Scientist: The target is AVIToxin-VAR1, from the monitor lizard Varanus varius. The site combines strands with neighbouring loops, one carrying a tryptophan between two other hydrophobic residues.

The target sequence is AVITGACDKDLQCGEGMCCAVSLWIRSIRICTPLGSSGEDCHPLSHKVPFDGQRKHHTCPCLPNLVCGQTSPGKYKCLPEFKNVF

The starting minibinder is SDDDEAERRMLERVRGMSPEERIRYLAAMAASGEISRRVARRLLVRILAPEAERYARKHGGEEYRKEWEHMRRIFSVEELAEVGLKVLREQ

In silico complex, binder last:
């Protein structure tokens, strides 16, 4: 069956999105909004656009945010001038 | 509206069904054209919202809620039905 909303690559998604693995249906990818302030992130995520197939459910952070470590093993999208210690 | 009335009628019709039966019935009604795909989507989202919230709380909270809010806007009748059946089987 055809699954609408699914994608293979970032370029198939609109601005402000990446093509990430779905948490609910892990066999597909869906266009997912980039991480906003305070959201979890993966520090090794490829920047948008990535021309391969992402293997993780999180997108990179919005362009004005950085994926910073907030505790051992935990990363969140943070404003560049507001580091969480 | 015509959609609101169709939705009300379908909710009455599925009232006695199990959650799984409701999902399968609404998907079948959309596939046959008995109700519009738009009405079927609205009904599935309405029926699944509390189940999606429960599932999200069980499995990680905020990340699952974020994706649910996105999925409810863009997934087809078939994709929503698949999510619903998955959630019910994992209860």
């Amino acid at each position: 069956a055809v699954i609408t909303g699914a994608c293979d690559k970032d370029l198939q998604c609109g601005e402000g999105m990446c093509c990430a693995v779905s948490l609910w249906i892990r066999s597909i990818r869906i266009c997912t909004p980039l991480g906003s302030s305070g959201e979890d992130c993966h520090p090794l995520s490829h920047k948008v656009p990535f021309d391969g197939q992402r293997k993780h459910h999180t997108c990179p952070c919005l362009p004005n945010l950085v994926c910073g470590q907030t505790s051992p093993g935990k990363y969140k999208c943070l404003p560049e001038f507001k580091n969480v210690f | 509206s015509d959609d609101d009335e169709a939705e009300r009628r379908m909710l009455e019709r599925v009232r006695g069904m199990s959650p799984e039966e409701r999902i399968r019935y609404l998907a079948a009604m959309a596939a046959s054209g008995e109700i519009s795909r738009r009405v079927a989507r609205r009904l599935l989202v309405r029926i699944l919202a509390p189940e999606a919230e429960r599932y999200a709380r069980k499995h990680g909270g905020e990340e699952y809620r974020k994706e649910w809010e996105h999925m409810r806007r863009i997934f087809s009748v078939e994709e929503l039905a698949e999510v619903g059946l998955k959630v019910l089987r994992e209860q």

How do they meet?

Colleague: Every complex here is a computed model, and every outcome is a prediction drawn from it. Binder helices 3, 4 and 5 surround target Trp24. Binder Glu67 hydrogen-bonds to that loop, while binder His70 and Glu79 bond to the backbone of target Cys31 and Thr4, respectively.

Scientist: The first round mutates the binder with P19L, Y55H and Y64F. What happens?

Colleague: It ranks about level with the start, which stays the baseline. Binder His55 keeps the contact with target Trp24. Binder Phe64 still lies against target Leu23 and Trp24 but, lacking a hydroxyl, loses the hydrogen bond to Arg26, which therefore seems dispensable. Binder position 19 makes no lasting contact.

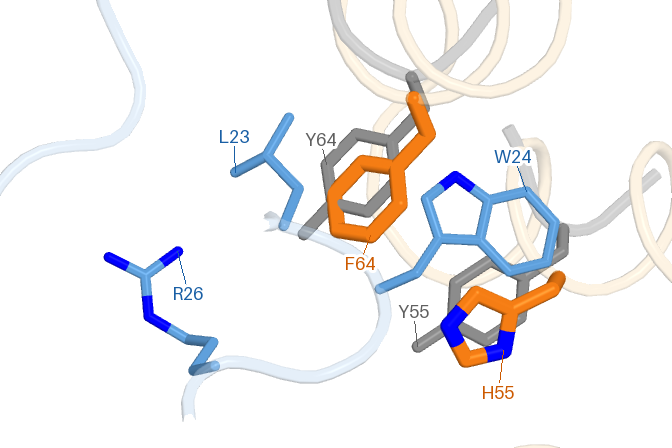
Y64F and Y55H are shown with old side chains gray, new ones orange, and target Leu23, Trp24 and Arg26 blue. Throughout, dashed lines are the polar contacts of just the one model drawn; the text goes by what most predictions agree on, which may be fewer bonds.

Scientist: What about A6V, W68F and F75L?

Colleague: The ranking hardly moves, so the baseline stays. Binder Phe68 meets target Trp24 as the larger tryptophan does. At binder loop position 75, leucine trades contact with target Ile30 for Gly5. Binder Val6 is outside the interface.

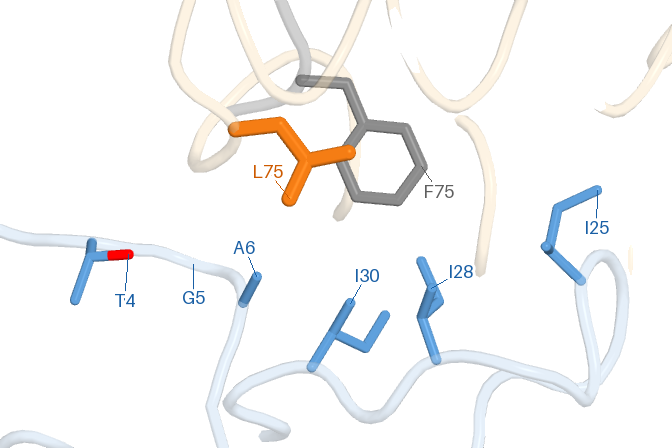
F75L is shown with target Gly5, Ile28 and Ile30.

Scientist: And D2P, A52F and V83A?

Colleague: That design ranks lower and is dropped. Binder Phe52 touches target Trp24, as alanine does, but shortening binder Val83 nearly removes its packing against target Trp24 and Ile25. Binder Trp68 also loses target Trp24. Poorer hydrophobic cover may be the cost, though no mutation is isolated.

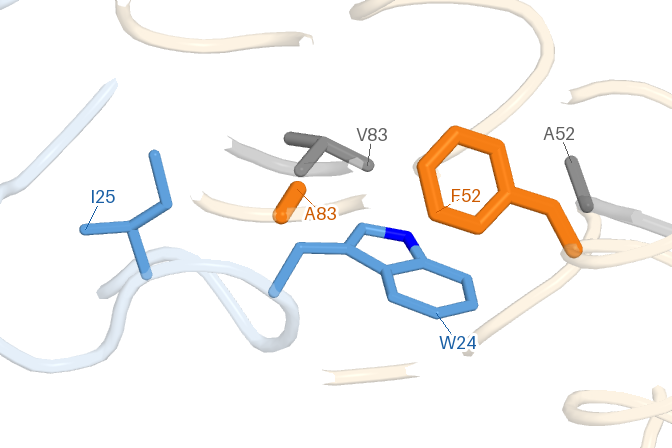
V83A and A52F are shown with target Trp24 and Ile25.

Scientist: How do I47V, E51L and V87A fare?

Colleague: They roughly tie with the baseline and are not kept. Binder Leu51 reaches target Trp24, where glutamate has no stable contact, and binder Ala87 still touches that ring despite its smaller size. Binder Val47 stays off the target. Hydrogen bonds lost by binder Glu63 and Tyr64 may offset the added packing.

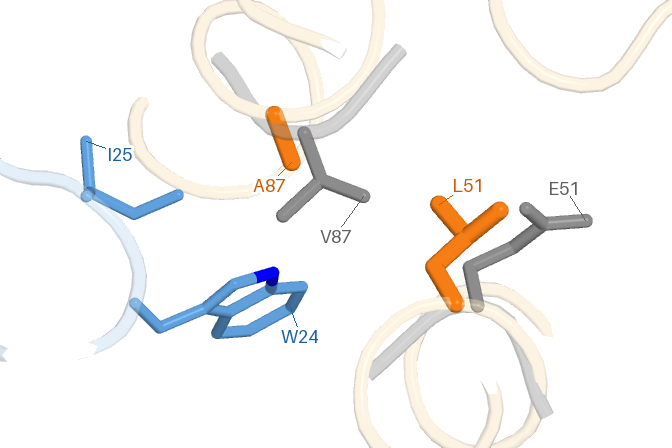
V87A and E51L appear with target Trp24 and Ile25, the old binder overlaid on the new pose.

Scientist: What comes of A52I, E67Q, I74V and K86R?

Colleague: The result is inferior by the score. Binder Glu67 hydrogen-bonds to target Ser22 and the backbone of Leu23 and Trp24. Glutamine keeps the Leu23 bond but swaps the others for target Val21 and Thr32. A carboxylate, accepting through both oxygens, may suit this loop better. However, binder Arg86 also moves from target Trp24 to Ile25, so the cause is uncertain. Binder Ile52 stays on target Trp24, and binder Val74 gains a backbone bond to target Thr4.

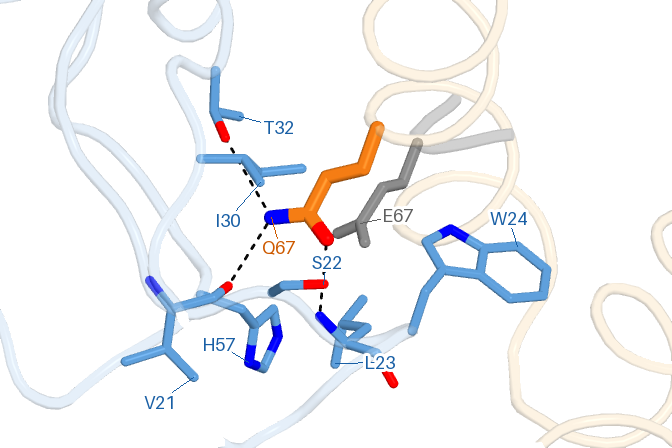
E67Q is shown with target Val21, Ser22, Leu23, Trp24 and Thr32.

Scientist: Next come I47V, A52F, Y64V and V87A. Where do they land?

Colleague: They rank slightly higher and form the new baseline. Binder Val64 keeps target Leu23 but gives up tyrosine's contacts with Trp24 and Arg26. Binder Phe52 and Ala87 both remain against target Trp24. The pose shifts, with binder Tyr55 bonding to the backbone of target Leu23 and binder Glu90 to target Ser27. Redistributing bulk around the tryptophan may permit this seating.

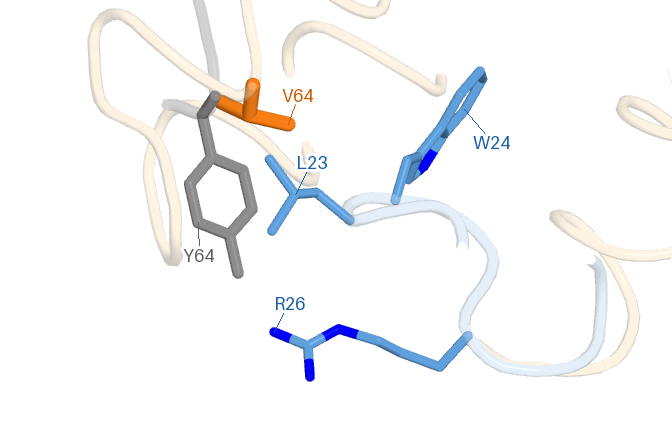
Y64V is shown with target Leu23, Trp24 and Arg26.

Scientist: From there, what do Y55V, K86D and E90W do?

Colleague: The design ranks far lower, and no reliable pose emerges. The mutations remove the side chains bonding to target Leu23 and Ser27, plus a lysine lying along target Ile25 and Ile28. Losing those holds on the loop is a plausible cause, but the new contacts are unknown.

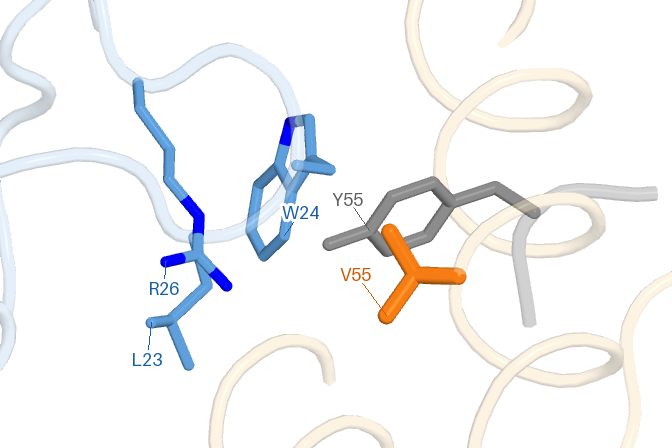
Y55V is shown with target Leu23, Trp24 and Arg26.

Scientist: And E51L, Y55H and A87V?

Colleague: These are inferior by the score. Binder position 51 only grazes target Trp24 either way. Binder His55 keeps target Trp24 but loses the Leu23 bond, while binder Val87 adds target Ile25 to its Trp24 contact. The salt bridge from binder Lys66 to target Glu39 also goes, so extra hydrophobic contact is evidently no guarantee.

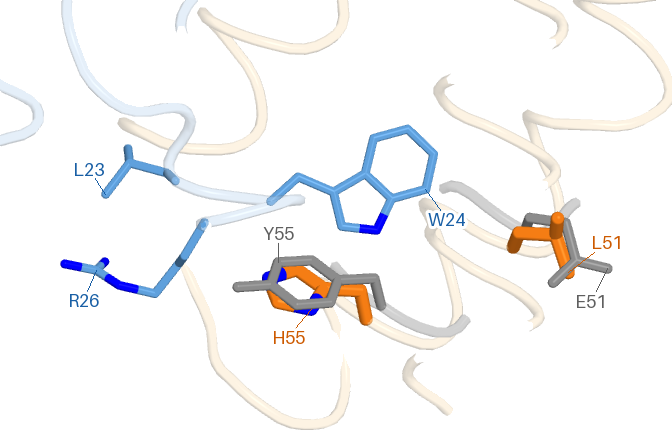
Y55H and E51L are shown with target Leu23, Trp24 and Arg26.

Scientist: What about F52A, K58R, V64Y and A87V?

Colleague: They come out about even, and the baseline holds. Three restore starting residues: binder Tyr64 regains its bonds to target Trp24 and Arg26, and binder Ala52 and Val87 still touch the tryptophan. Binder Arg58 has no stable partner. The two arrangements around that ring seem nearly equivalent.

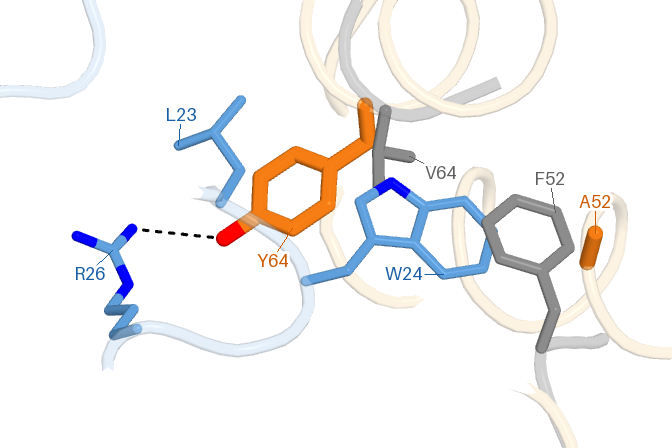
V64Y and F52A are shown with target Leu23, Trp24 and Arg26.

Scientist: How does a round with E51L, Y55H and V83A go?

Colleague: It ranks higher and becomes the baseline. Binder Leu51 still grazes target Trp24, and binder His55 rests against it without tyrosine's backbone bond. Binder position 83 goes from packing against target Trp24 and Ile25 to brushing Ile25 and Ile28, while binder Leu48 and Val64 gain the tryptophan. The same E51L and Y55H rank lower alongside A87V, so the difference lies at binder positions 83 and 87. Alanine at both may give the target loop room to settle.

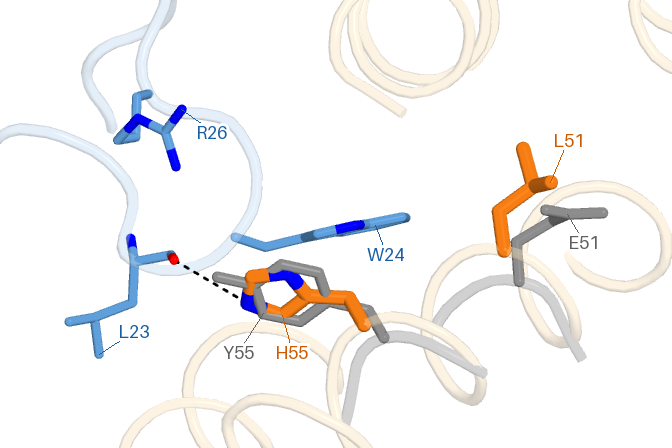
Y55H and E51L are shown with target Leu23, Trp24 and Arg26.

Scientist: What follows from E63N, F75L and E90S?

Colleague: The score is much the same, so none is kept. Binder Leu75 retains target Gly5 and Ala6 but loses Ile28 and Ile30. The short binder Ser90 loses glutamate's bonds to target Arg26 and Ser27, and binder position 63 still skims target Leu23. Small packing gains elsewhere may compensate.

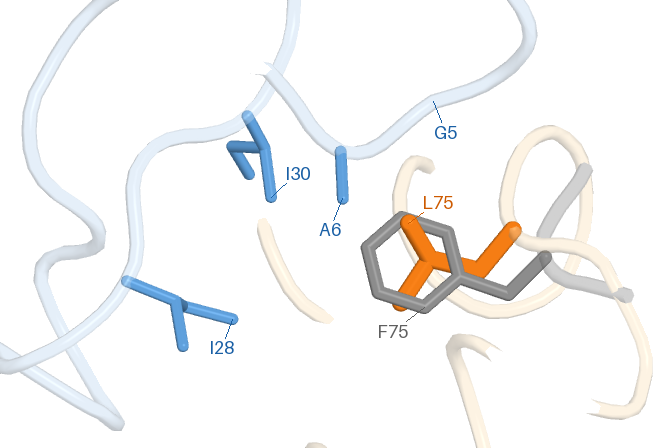
F75L is shown with target Gly5, Ala6, Ile28 and Ile30.

Scientist: And L43A, V45I and L85R?

Colleague: This design is superior by the score and takes over as the baseline. None of these positions, in binder helices 3 and 5, steadily touches the target before or after, and binder Leu48 loses its packing against target Trp24. The contacts do not explain the gain.

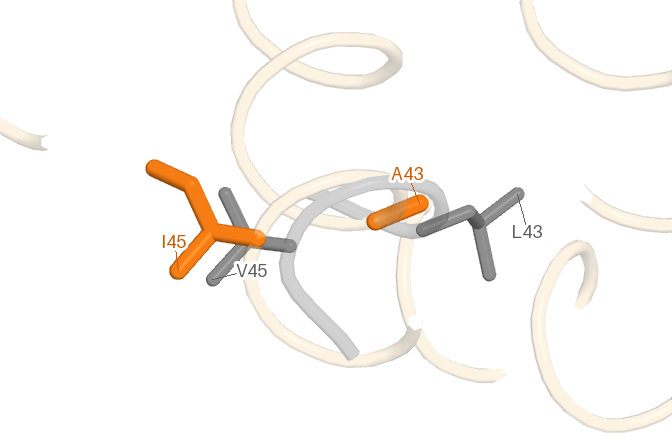
L43A and V45I are shown, with no target residue near enough to draw.

Scientist: What do D2P, A27L and R73K bring?

Colleague: They rank far lower. These binder positions also lack stable target contacts, old or new. Elsewhere, binder Val64 loses target Trp24, and binder Phe75 and Glu79 lose packing and a hydrogen bond, respectively, to target Ala6. An indirect effect through the binder's fold is possible, but the cause is unclear.

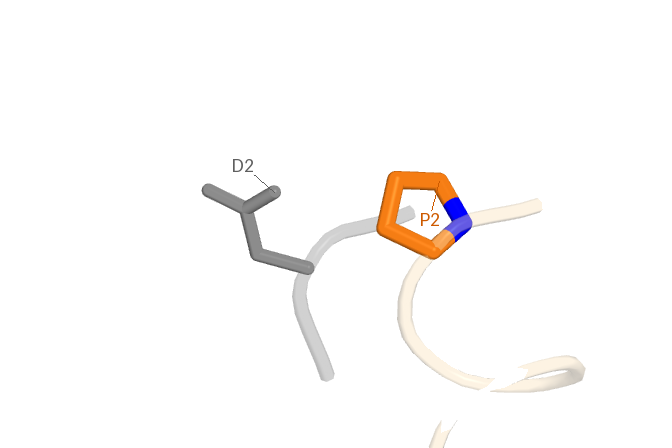
D2P is shown, with no target residue near enough to draw.

Scientist: How about L48W, V64W, E67M and E90F?

Colleague: That combination is far inferior by the score and has no trustworthy pose. Methionine and phenylalanine cannot replace the glutamates' hydrogen bonds along the target loop from Ser22 to Ser27. Two added tryptophans may also crowd target Trp24, where smaller leucine and valine sit in the baseline.

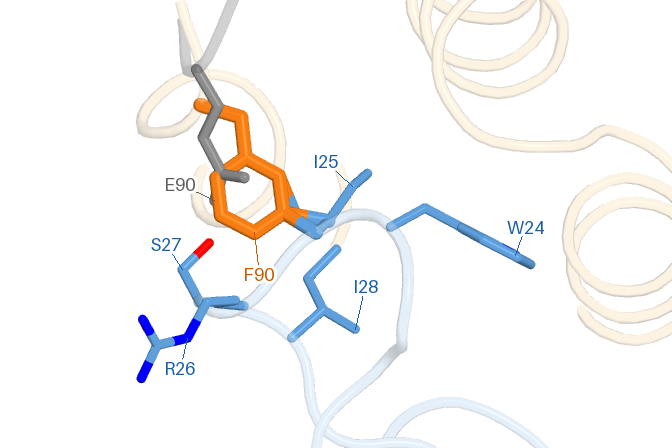
E90F is shown with target Ile25, Arg26 and Ser27.

Scientist: Where do F52Y, H70F and I74Q place?

Colleague: Far lower than the baseline. Binder His70 bonds to the backbone of target Cys31 and touches Pro33. Phenylalanine has no ring nitrogen for that bond and lies against target Ile30 instead. Binder Gln74 exchanges packing at target Gly5 for a backbone bond to Thr4, while binder Tyr52 stays on target Trp24. The lost strand bond may matter, but it is not isolated.

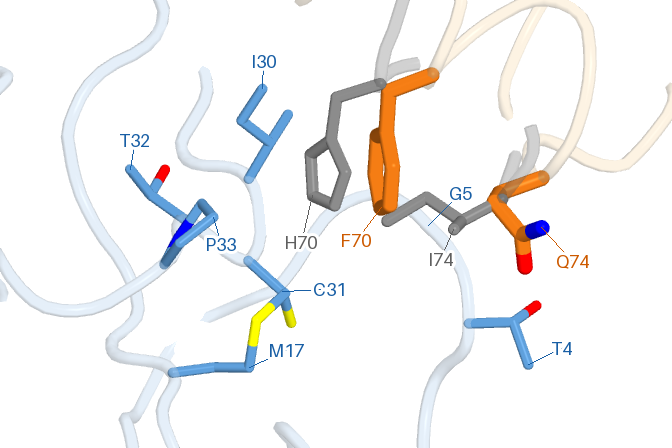
H70F and I74Q are shown with target Thr4, Gly5, Ile30, Cys31 and Pro33.

Scientist: And H55R, I74V, F75L and A87V?

Colleague: They rank far lower, with no dependable pose to inspect. Arginine replaces a ring that touches target Trp24 and, in this baseline, bonds to Leu23. Binder positions 74 and 75 shrink over target Gly5, while binder position 87 grows beside target Trp24 and Ile25. F75L appears in two neutral rounds, so it is unlikely to be the sole cause.

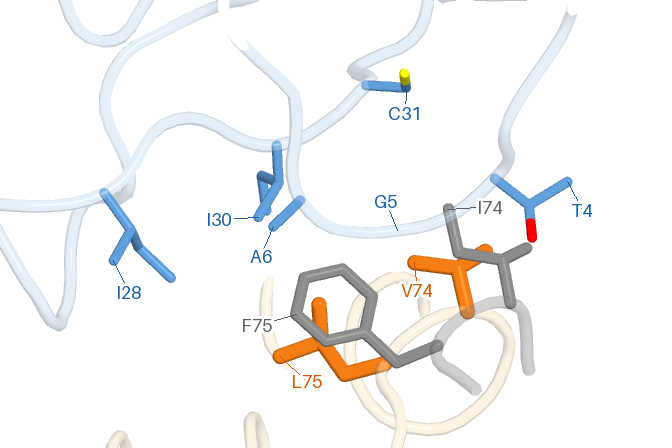
F75L and I74V are shown with target Gly5, Ala6, Ile28 and Ile30.

Scientist: What happens with K66E, H70Q, I74V and E79F?

Colleague: By the score, they are far inferior. Binder Phe79 rests on target Thr4 and Gly5 but cannot make glutamate's bonds to the backbone of Gly5 and Ala6. Binder Val74 loses target Gly5, and binder Glu66 loses lysine's faint contact with target Glu39, which it may repel. Binder Gln70 preserves the bond to target Cys31, so that bond alone seems insufficient.

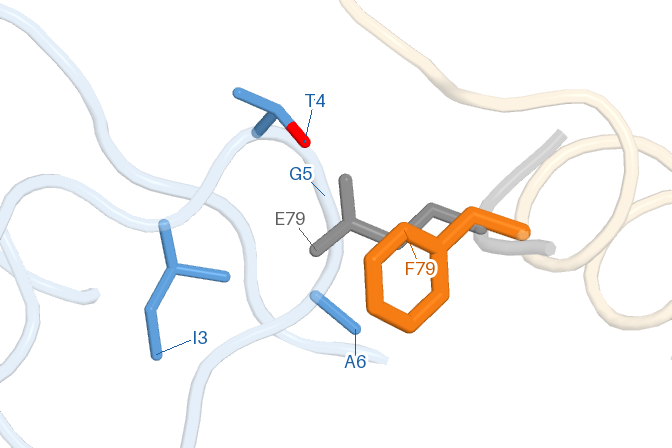
E79F is shown with target Ile3, Thr4, Gly5 and Ala6.

Scientist: Which design is best overall?

Colleague: The one carrying L43A, V45I, I47V, E51L, A52F, Y55H, Y64V, V83A, L85R and V87A. It ranks far higher than the start, and its interface is predicted with confidence.

Its sequence is SDDDEAERRMLERVRGMSPEERIRYLAAMAASGEISRRVARRALIRVLAPLFERHARKHGGEEVRKEWEHMRRIFSVEELAEAGRKALREQ

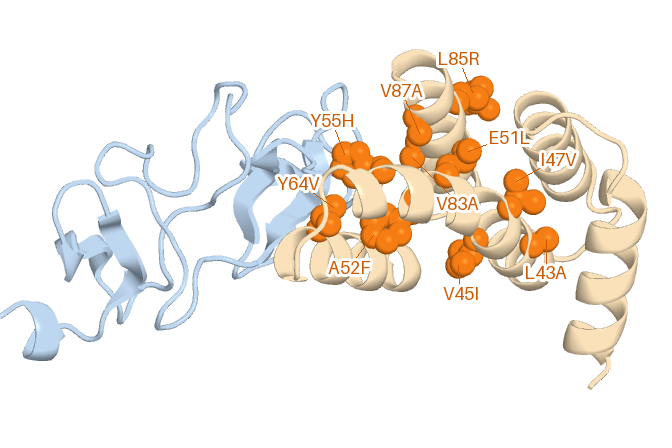
The final complex has the target pale blue, the binder pale orange, and side chains differing from the start as orange spheres.

Scientist: So what does this target want from a binder?

Colleague: The predictions favor an aromatic and hydrophobic pocket for target Trp24, built from binder Phe52, His55, Val64, Trp68, Met71 and Ala87. That pocket appears to need room: alanine at binder positions 83 and 87 does well, and every design pairing Phe52 with Val87 ranks lower.

They also favor polar side chains that bond to target backbone: binder Glu67 to target Leu23 and Trp24, binder His70 to target Cys31, and binder Glu79 to target Gly5 and Ala6. Hydrophobic binder Ile74 and Phe75 cover the patch around target Gly5, and binder Glu90 reaches target Ser27, though leucine at 75 and serine at 90 can be tolerated.

They disfavor replacing those glutamates with hydrophobic residues or overfilling the pocket. Mutations away from the interface can move the ranking either way, and since all come in groups, each single-position preference remains an inference.